# A minibinder at the surface of a transglutaminase-like protein

The starting design was a 76-residue minibinder directed against a transglutaminase-like putative cysteine protease from Verrucomicrobiota.

Target sequence: MSTPQDGASLLPEWTEPLTLEVRHLTRFTYHDAVWDSFNEARLQPVTDTAQLCRRFFLHIDPAADVRDYPDFYSNCVHYFDVKRPHEQLSVEAVSHVQTHADSRGPVPEKNPPEGLKNPSIMENYFDFLHDSQFVSLEPEIWREAVDSLPGGVSDLWTDTLAVGGHVFSTFTYTPSATTVNTRPTEVVQLRKGVCQDFAHVMLGILRTLGIPARYVSGYFYNPDRKPDEIEASHAWVEVYLPGYGWKGFDPTHNRVPDTRYVKLAVGRDYADIRPLSGTFRGRGTREMTVEVRVRRLPEDAWE

Starting design: DDDDFLFRINPTDPDDPDNEEYERVPRHDPRHFPIFALFRQMKRHLKRMIRYGMSRRLIRRYRKKFLRIIRSVRRD

Predicted structure:
């Protein structure tokens, strides 16, 4: 009786458009004052075929001038420095995003793996076919790939769903079992993790199978939570389907991302798209807290 | 201006000094942090592609993309 939810229950998909406000507050507290802190943030939602980032604004305390650039994967990177001594650094990203059904429509009915044999595809997606800091292609991951698809790759999308379902059903979501630095082979041994770990294991499986796959950071709106409840960031994967483009799957929820999902950034793994990264000068240790709040707004809330 | 950041990757020479530092980009200058980080990311990315035996054409294409990004940051 402990089978995955009949496979056919991957949906219900939420198709209703949403207007969402995301507040993402990161606070660093330093035991001794620090100076010359330099920071990069990847916190602006994308505008693509499934969402529109209507507003984005980054509030930094102590105040700092913010600039931006696109990174190698076209993520918007905001950067700023705080040169004067400070004992705290607060970074709050506020975004207003409209999500909607993917304007590309449904994935094609058939997605044969022969579409990946075009040499230009393999060259163009090199980064998403190989291991990275948090994506392993070692024997433990290869075993998961065989277990998830004992017949091998026959349809790129159907097989992605099967791989995601395997991760969903054979790993246990456990917030305290891992850290952001836990290696995917350790995750496989534990059979426990959070959305980051599920995504990294799934990426390893997909890349071992020769399917270009990338890490996605973002948020999940839970309509059952109160608007001011603290949430965590979310992570899932995308696979490249020749003739269609990148399509997402969430192994944590065993579902295709729908209008409840807000996409922020893409990369090889978590290390490419850390929400914040940087350096500072000073002797003290620091502590970091993160609070994410996602709430639904009326469509005309900012008119 | 594009050549001001002369970053060269020599995939077959582990002792190539261009694999060590970006002498023309100050390591500790806060105003150049994104440029320094981007050069470091490029160097490591291309070294890994070399280790995997990727073609020189693909490596040059990746290098050009990184340099384009670096130029856009420098204009600000």
């Amino acid at each position: 009786m402990s089978t995955p939810q009949d496979g056919a229950s991957l949906l219900p998909e939420w198709t209703e458009p949403l207007t969402l406000e995301v507040r993402h507050l990161t606070r660093f507290t330093y035991h001794d004052a620090v100076w010359d802190s330099f920071n990069e943030a990847r916190l602006q939602p994308v505008t693509d075929t499934a969402q529109l980032c209507r507003r984005f604004f980054l509030h930094i305390d102590p105040a700092a001038d913010v600039r931006d650039y696109p990174d190698f994967y076209s993520n918007c990177v905001h950067y700023f420095d705080v040169k004067r001594p400070h004992e705290q650094l607060s970074v709050e990203a506020v975004s207003h995003v409209q999500t909607h059904a993917d304007s590309r429509g449904p994935v094609p009915e058939k997605n044969p793996p022969e579409g990946l044999k075009n040499p230009s595809i393999m060259e163009n997606y090199f980064d998403f076919l190989h291991d990275s800091q948090f994506v392993s292609l070692e024997p433990e991951i290869w075993r998961e790939a065989v277990d998830s698809l004992p017949g091998g790759v026959s349809d790129l999308w159907t097989d992605t769903l099967a791989v995601g379902g395997h991760v969903f059903s054979t790993f246990t979501y456990t917030p305290s079992a891992t850290t952001v630095n836990t290696r995917p082979t350790e995750v496989v041994q534990l059979r426990k993790g959070v959305c980051q770990d599920f995504a990294h294991v799934m990426l390893g499986i997909l890349r071992t199978l020769g399917i270009p796959a990338r890490y996605v950071s973002g948020y999940f709106y839970n309509p059952d939570r109160k608007p001011d409840e603290i949430e965590a960031s979310h992570a899932w994967v995308e696979v490249y389907l020749p003739g269609y483009g990148w399509k997402g799957f969430d192994p944590t929820h065993n579902r295709v991302p729908d209008t409840r999902y807000v996409k922020l950034a893409v990369g090889r793994d978590y290390a490419d798209i850390r929400p914040l990264s940087g350096t500072f000068r000073g002797r003290g240790t620091r502590e970091m807290t993160v609070e994410v709040r996602v709430r639904r707004l009326p469509e005309d809330a900012w008119e | 201006d594009d050549d001001d950041f002369l970053f060269r990757i020599n995939p077959t020479d582990p002792d190539d000094p261009d694999n060590e530092e970006y002498e023309r980009v100050p390591r500790h200058d806060p105003r150049h942090f994104p440029i320094f980080a981007l050069f470091r990311q490029m160097k490591r990315h291309l070294k890994r592609m070399i280790r995997y035996g990727m073609s020189r054409r693909l490596i040059r294409r990746y290098r050009k993309k990184f340099l384009r990004i670096i130029r856009s940051v420098r204009r600000d």

The binder met the target through its third and fourth helices. Early in helix 3, P30, F33, P34 and L38 covered a strand surface that included target F38, Y69 and Y79. Further along, H45, R48, M49 and Y52 faced the loop bearing target F126, D127, H130 and D131. On helix 4, R57 and R61 formed salt bridges with target E123, while Y62, K65, F66 and I69 gathered around target F72.

All structures and binding effects described here were computed, and none was tested experimentally. Each step was compared with the template, meaning the best design up to that point. Residues belong to the binder unless marked as the target's.

## P30->A and R48->Y

The first step combined P30->A and R48->Y in helix 3, and the design ranked lower, so neither was kept. P30 had rested against target F38, and R48 had formed a salt bridge and hydrogen bond with target D131. Tyrosine cannot supply that charge pairing, but the variant could not be placed reliably on the target, and neither edit could be blamed individually.

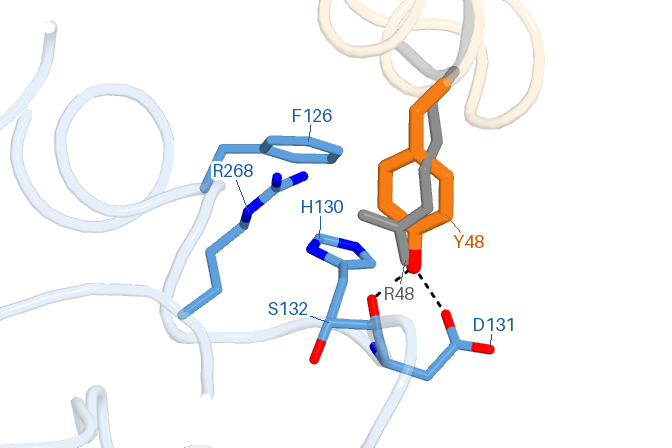
R48->Y near target H130, D131 and S132, with the old side chain gray, the new one orange and target residues blue. These views use one predicted model apiece and draw its polar contacts as dashes; a bond that most other predictions lack is treated as absent in the text.

## Y52->F and D76->N

With Y52->F in helix 3 and D76->N at the C-terminus, computed binding went up, and both entered the template. F52 lost the hydrogen bond to target D131 but stayed against target F126 and H130. In a shifted pose, N76 hydrogen-bonded to target R67, D68 and Y79, whereas D76 had only grazed target D68. Removing a negative charge beside that aspartate may have helped.

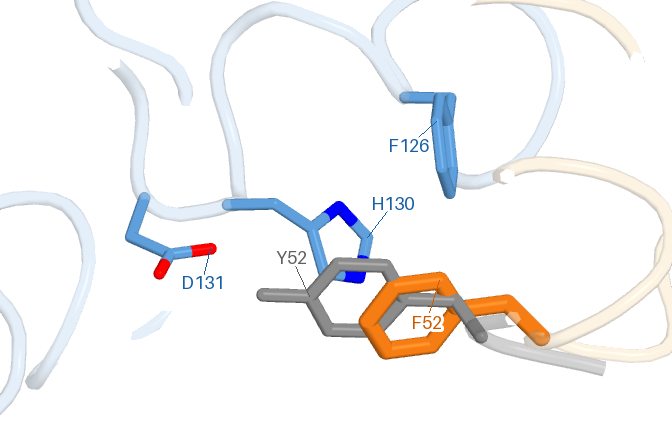
Y52->F beside target F126, H130 and D131.

## D1->M and D29->T

The loop edits D1->M and D29->T left the ranking about level and were set aside. M1 brushed target T3, while T29 lost a marginal contact with target R281. As the pose shifted, F7 and I9 reached target S233 and M288, without net benefit.

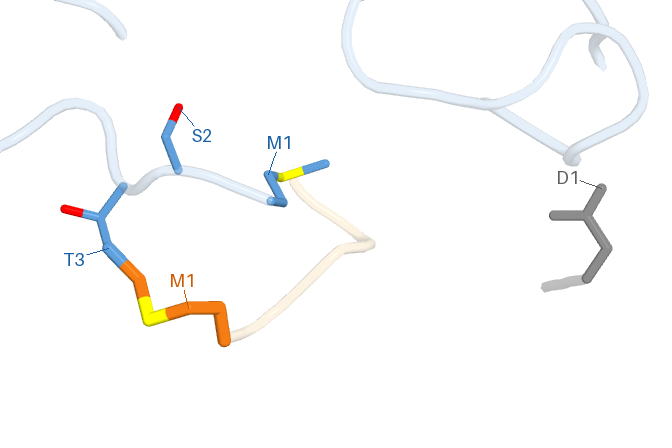
D1->M near target M1, S2 and T3, with the old binder overlaid on the new pose.

## Y22->E and E23->N

Editing helix 2 with Y22->E and E23->N made little difference to computed binding, and the template stood. Y22 had nestled among target F28, N39, F280 and their neighbours, and E23 had made backbone hydrogen bonds with target G278 and F280. Neither replacement held a contact, suggesting that this secondary patch was dispensable.

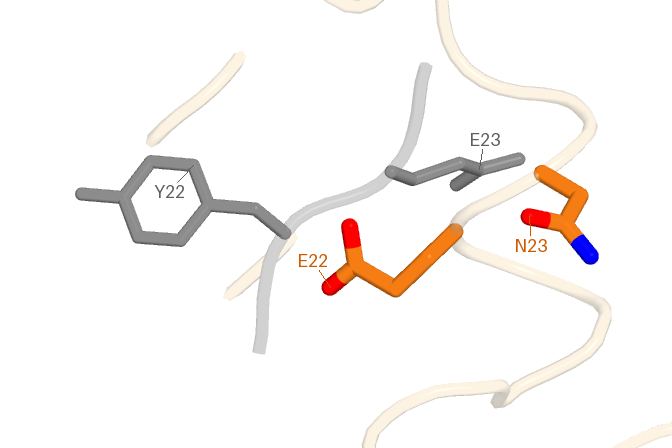
Y22->E and E23->N, with the old binder overlaid on the new pose and no target residue near enough to draw.

## E21->Q and F33->Y

The design bearing E21->Q in helix 2 and F33->Y in helix 3 ranked alongside the template and did not replace it. Q21 gave up contacts with target Y270 and R274. Y33 exchanged target E40 and G278 for target T279 but remained on target F38, perhaps the more relevant partner.

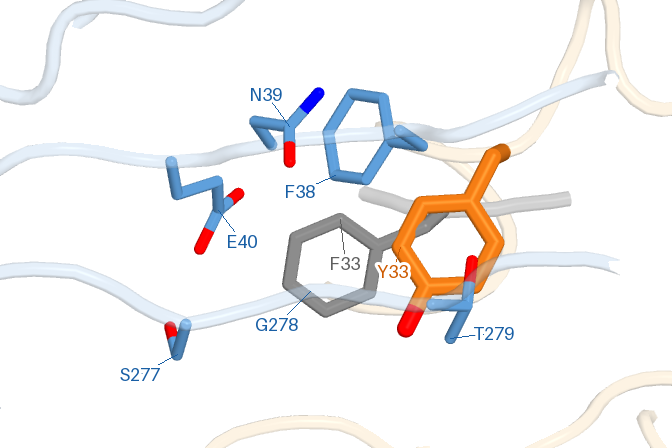
F33->Y among target F38, E40, G278 and T279.

## D3->Y and F66->I

After D3->Y in helix 1 and F66->I in helix 4, computed binding went down sharply, and the pair was discarded. Position 3 had no stable target contact in either form, and I66 still touched target F72 in a shifted pose. A smaller, branched side chain may have fitted that ring less well, although the contacts alone did not explain so large a loss.

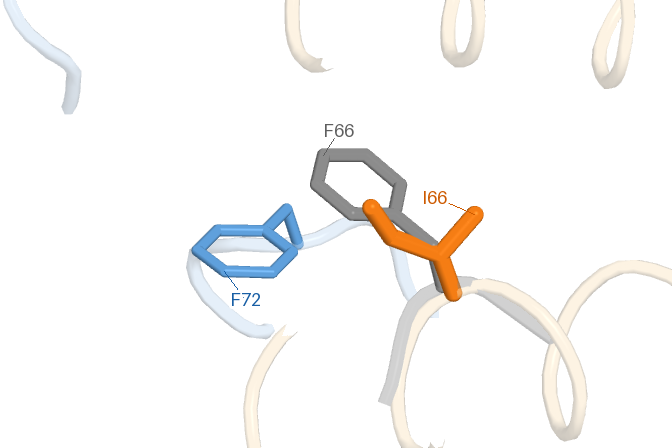
F66->I beside target F72.

## F66->W and S72->Y

The helix 4 edits F66->W and S72->Y came out far ahead in the prediction and were carried forward. W66 presented a broader ring to target F72. Where S72 had scarcely reached target Y69, Y72 lay against both target Y69 and P70. Greater burial of these ring side chains plausibly contributed, but the share due to each edit was unresolved.

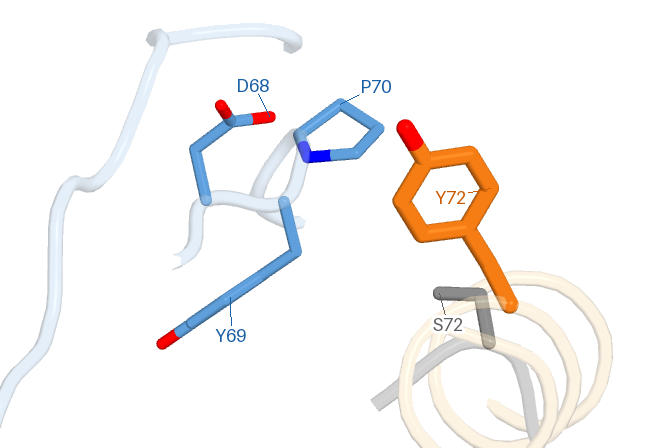
S72->Y beside target D68, Y69 and P70.

## D1->M and R48->A

Pairing D1->M with R48->A left computed binding essentially unchanged, and neither was adopted. Position 1 stayed free of the target, while A48 lost all the arginine's interactions with target D131. That salt bridge thus appeared unnecessary in this template, making its loss a doubtful explanation for the first step.

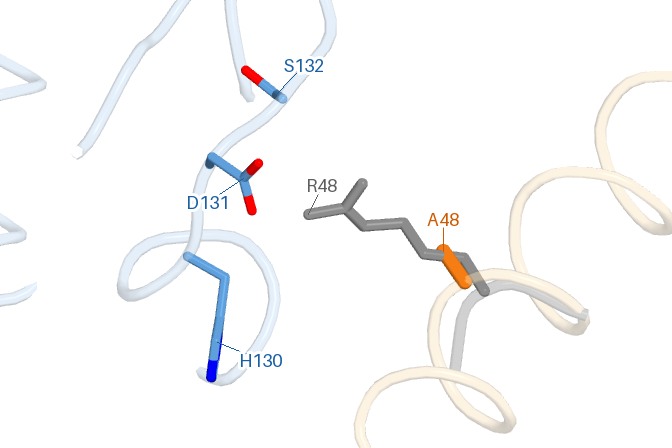
R48->A near target H130, D131 and S132.

## P11->H and F52->L

With P11->H in a loop and F52->L in helix 3, the prediction was about even, so the template was retained. H11 gained only glancing contact with target V180 and N181. Leucine covered target F126 and H130 as phenylalanine had, implying that a nonpolar side chain could serve here without being aromatic.

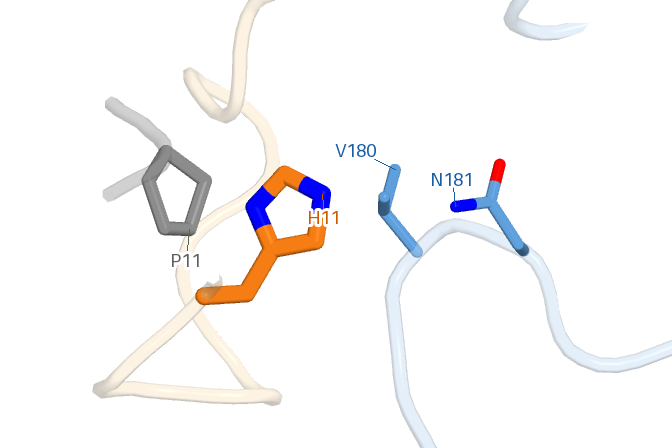
P11->H near target V180 and N181, with the old binder overlaid on the new pose.

## D15->F and R57->F

The loop edit D15->F and the helix 4 edit R57->F scarcely moved the ranking and were not kept. D15 had touched target P175, and R57 had paired with target E123. Neither phenylalanine found a lasting partner. The lost salt bridge may have been worth little, as is common where water competes for charged groups.

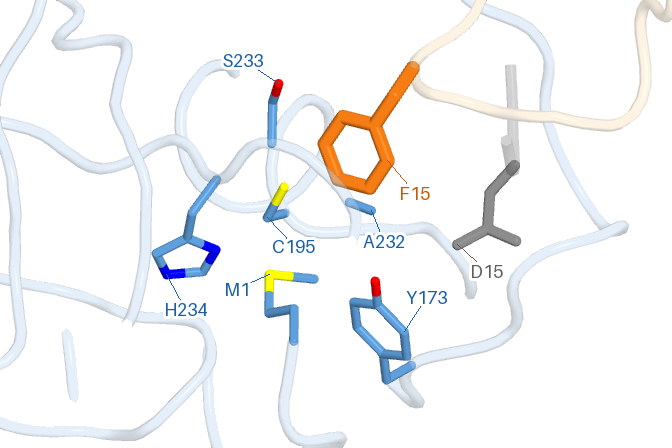
D15->F near target Y173, C195 and H234, with the old binder overlaid on the new pose.

## Y22->D and H45->Q

Computed binding held roughly steady with Y22->D and H45->Q, leaving the template in place. The binder took a different pose, and position 22 again shed its extensive contacts. In helix 3, Q45 preserved the histidine's contact with target F72 and its hydrogen bond to target D127, which may explain why glutamine was tolerated.

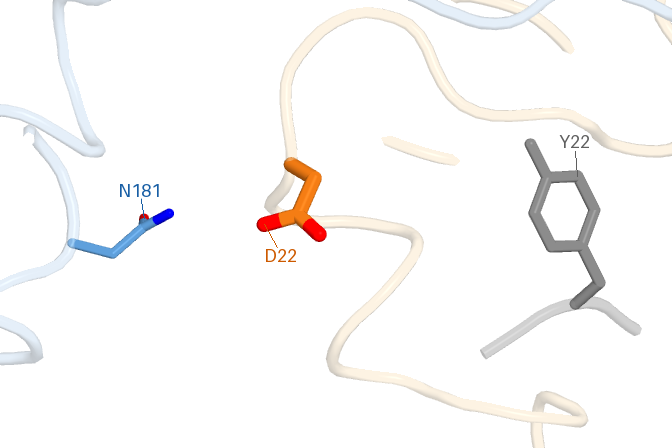
Y22->D near target N181, with the old binder overlaid on the new pose.

## I9->M and V73->W

The variant with I9->M in a loop and V73->W in helix 4 ranked about the same and was set aside. I9 had rested on target R286, whereas M9 only skimmed target S233. W73 kept the valine's contact with target Y69 and added target Y79, so extra aromatic contact did not guarantee a gain.

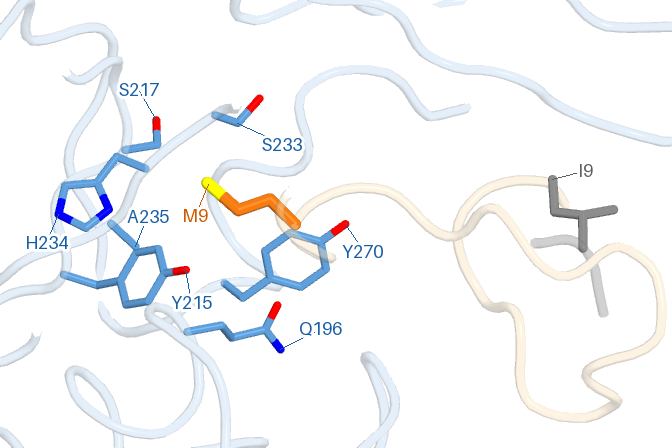
I9->M near target Y215, S233 and H234, with the old binder overlaid on the new pose.

## H28->S and P34->V

With H28->S in a loop and P34->V in helix 3, the design ranked higher and became the template. H28 had hardly met target R281, while S28 hydrogen-bonded through its backbone to target K83. V34 added target Y69 to the proline's contacts with target F38 and Y79, and P30 also settled onto target Y79. Either fuller coverage of these rings or the repositioned loop could have accounted for the gain.

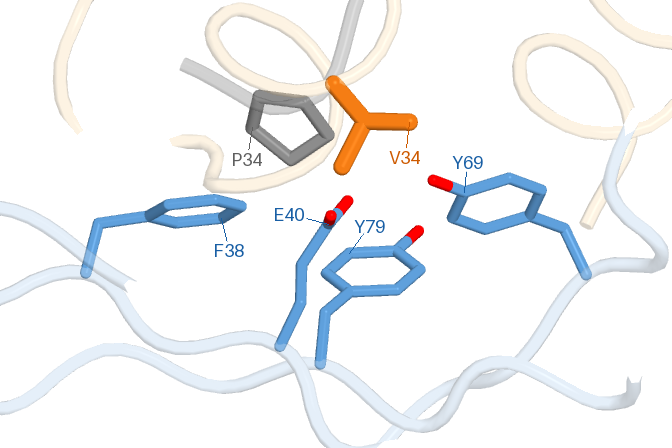
P34->V among target F38, E40, Y69 and Y79.

## F33->Q and L58->K

Introducing F33->Q in helix 3 and L58->K in helix 4 produced no clear change in computed binding, and the template stayed. Q33 still leaned on target F38, suggesting that a ring was optional there. K58 remained against target E123, and both it and Y62 gained hydrogen bonds to target N124 without evident advantage.

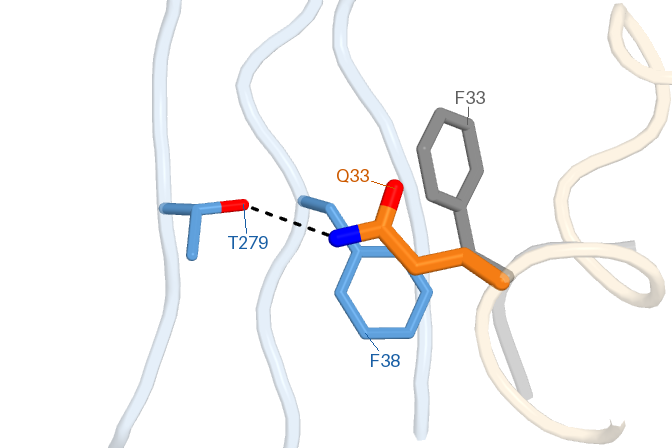
F33->Q beside target F38 and T279.

## K65->P and Y72->W

The helix 4 pair K65->P and Y72->W came out far behind in the prediction and was dropped. K65 had lain against target F72 and hydrogen-bonded to its backbone, while Y72 had covered target Y69 and P70. No reliable pose emerged for the variant. Proline lacks the lysine's amine and may have distorted the helix, but a penalty from the bulkier W72 could not be excluded.

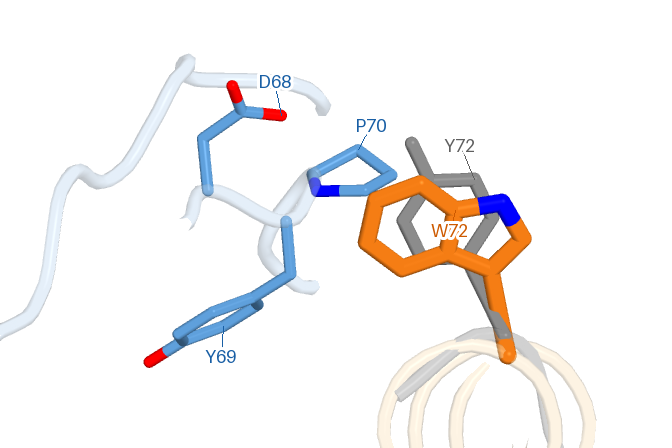
Y72->W near target D68, Y69 and P70.

## The resulting design

The best design carried H28->S, P34->V, Y52->F, F66->W, S72->Y and D76->N. It ranked far higher than the starting design, and its interface was predicted with confidence.

Final sequence: DDDDFLFRINPTDPDDPDNEEYERVPRSDPRHFVIFALFRQMKRHLKRMIRFGMSRRLIRRYRKKWLRIIRYVRRN

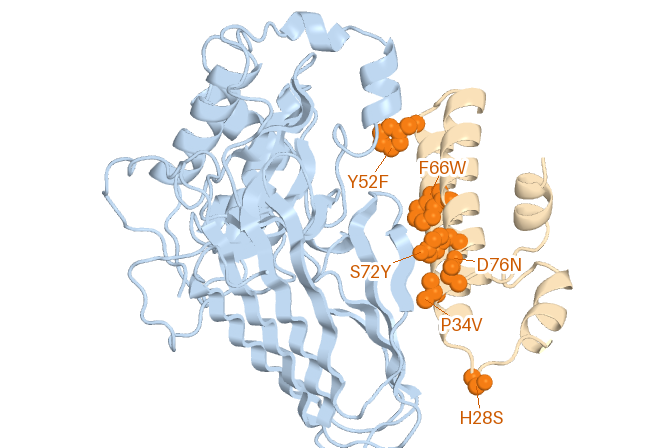
The whole final complex, with the target pale blue, the binder pale orange and side chains that differ from the start as orange spheres.

The predictions favored nonpolar coverage of the target's aromatic patches, although paired edits left individual contributions uncertain. Around target F72, they favored a large aromatic at position 66, flanked by Y62, K65 and I69, with histidine or glutamine at 45 bridging to target D127. Across target F38, Y69, P70 and Y79, they favored valine at 34 and tyrosine at 72. Phenylalanine or leucine at 52 suited target F126 and H130, and small, neutral polar residues at 28 and 76 accompanied gains at the margins.

The helix 2 contacts and the salt bridges from positions 48 and 57 appeared expendable. The changes to avoid were those associated with predicted losses: chiefly proline within helix 4 and a smaller, branched side chain at 66, along with the combination of P30->A and R48->Y.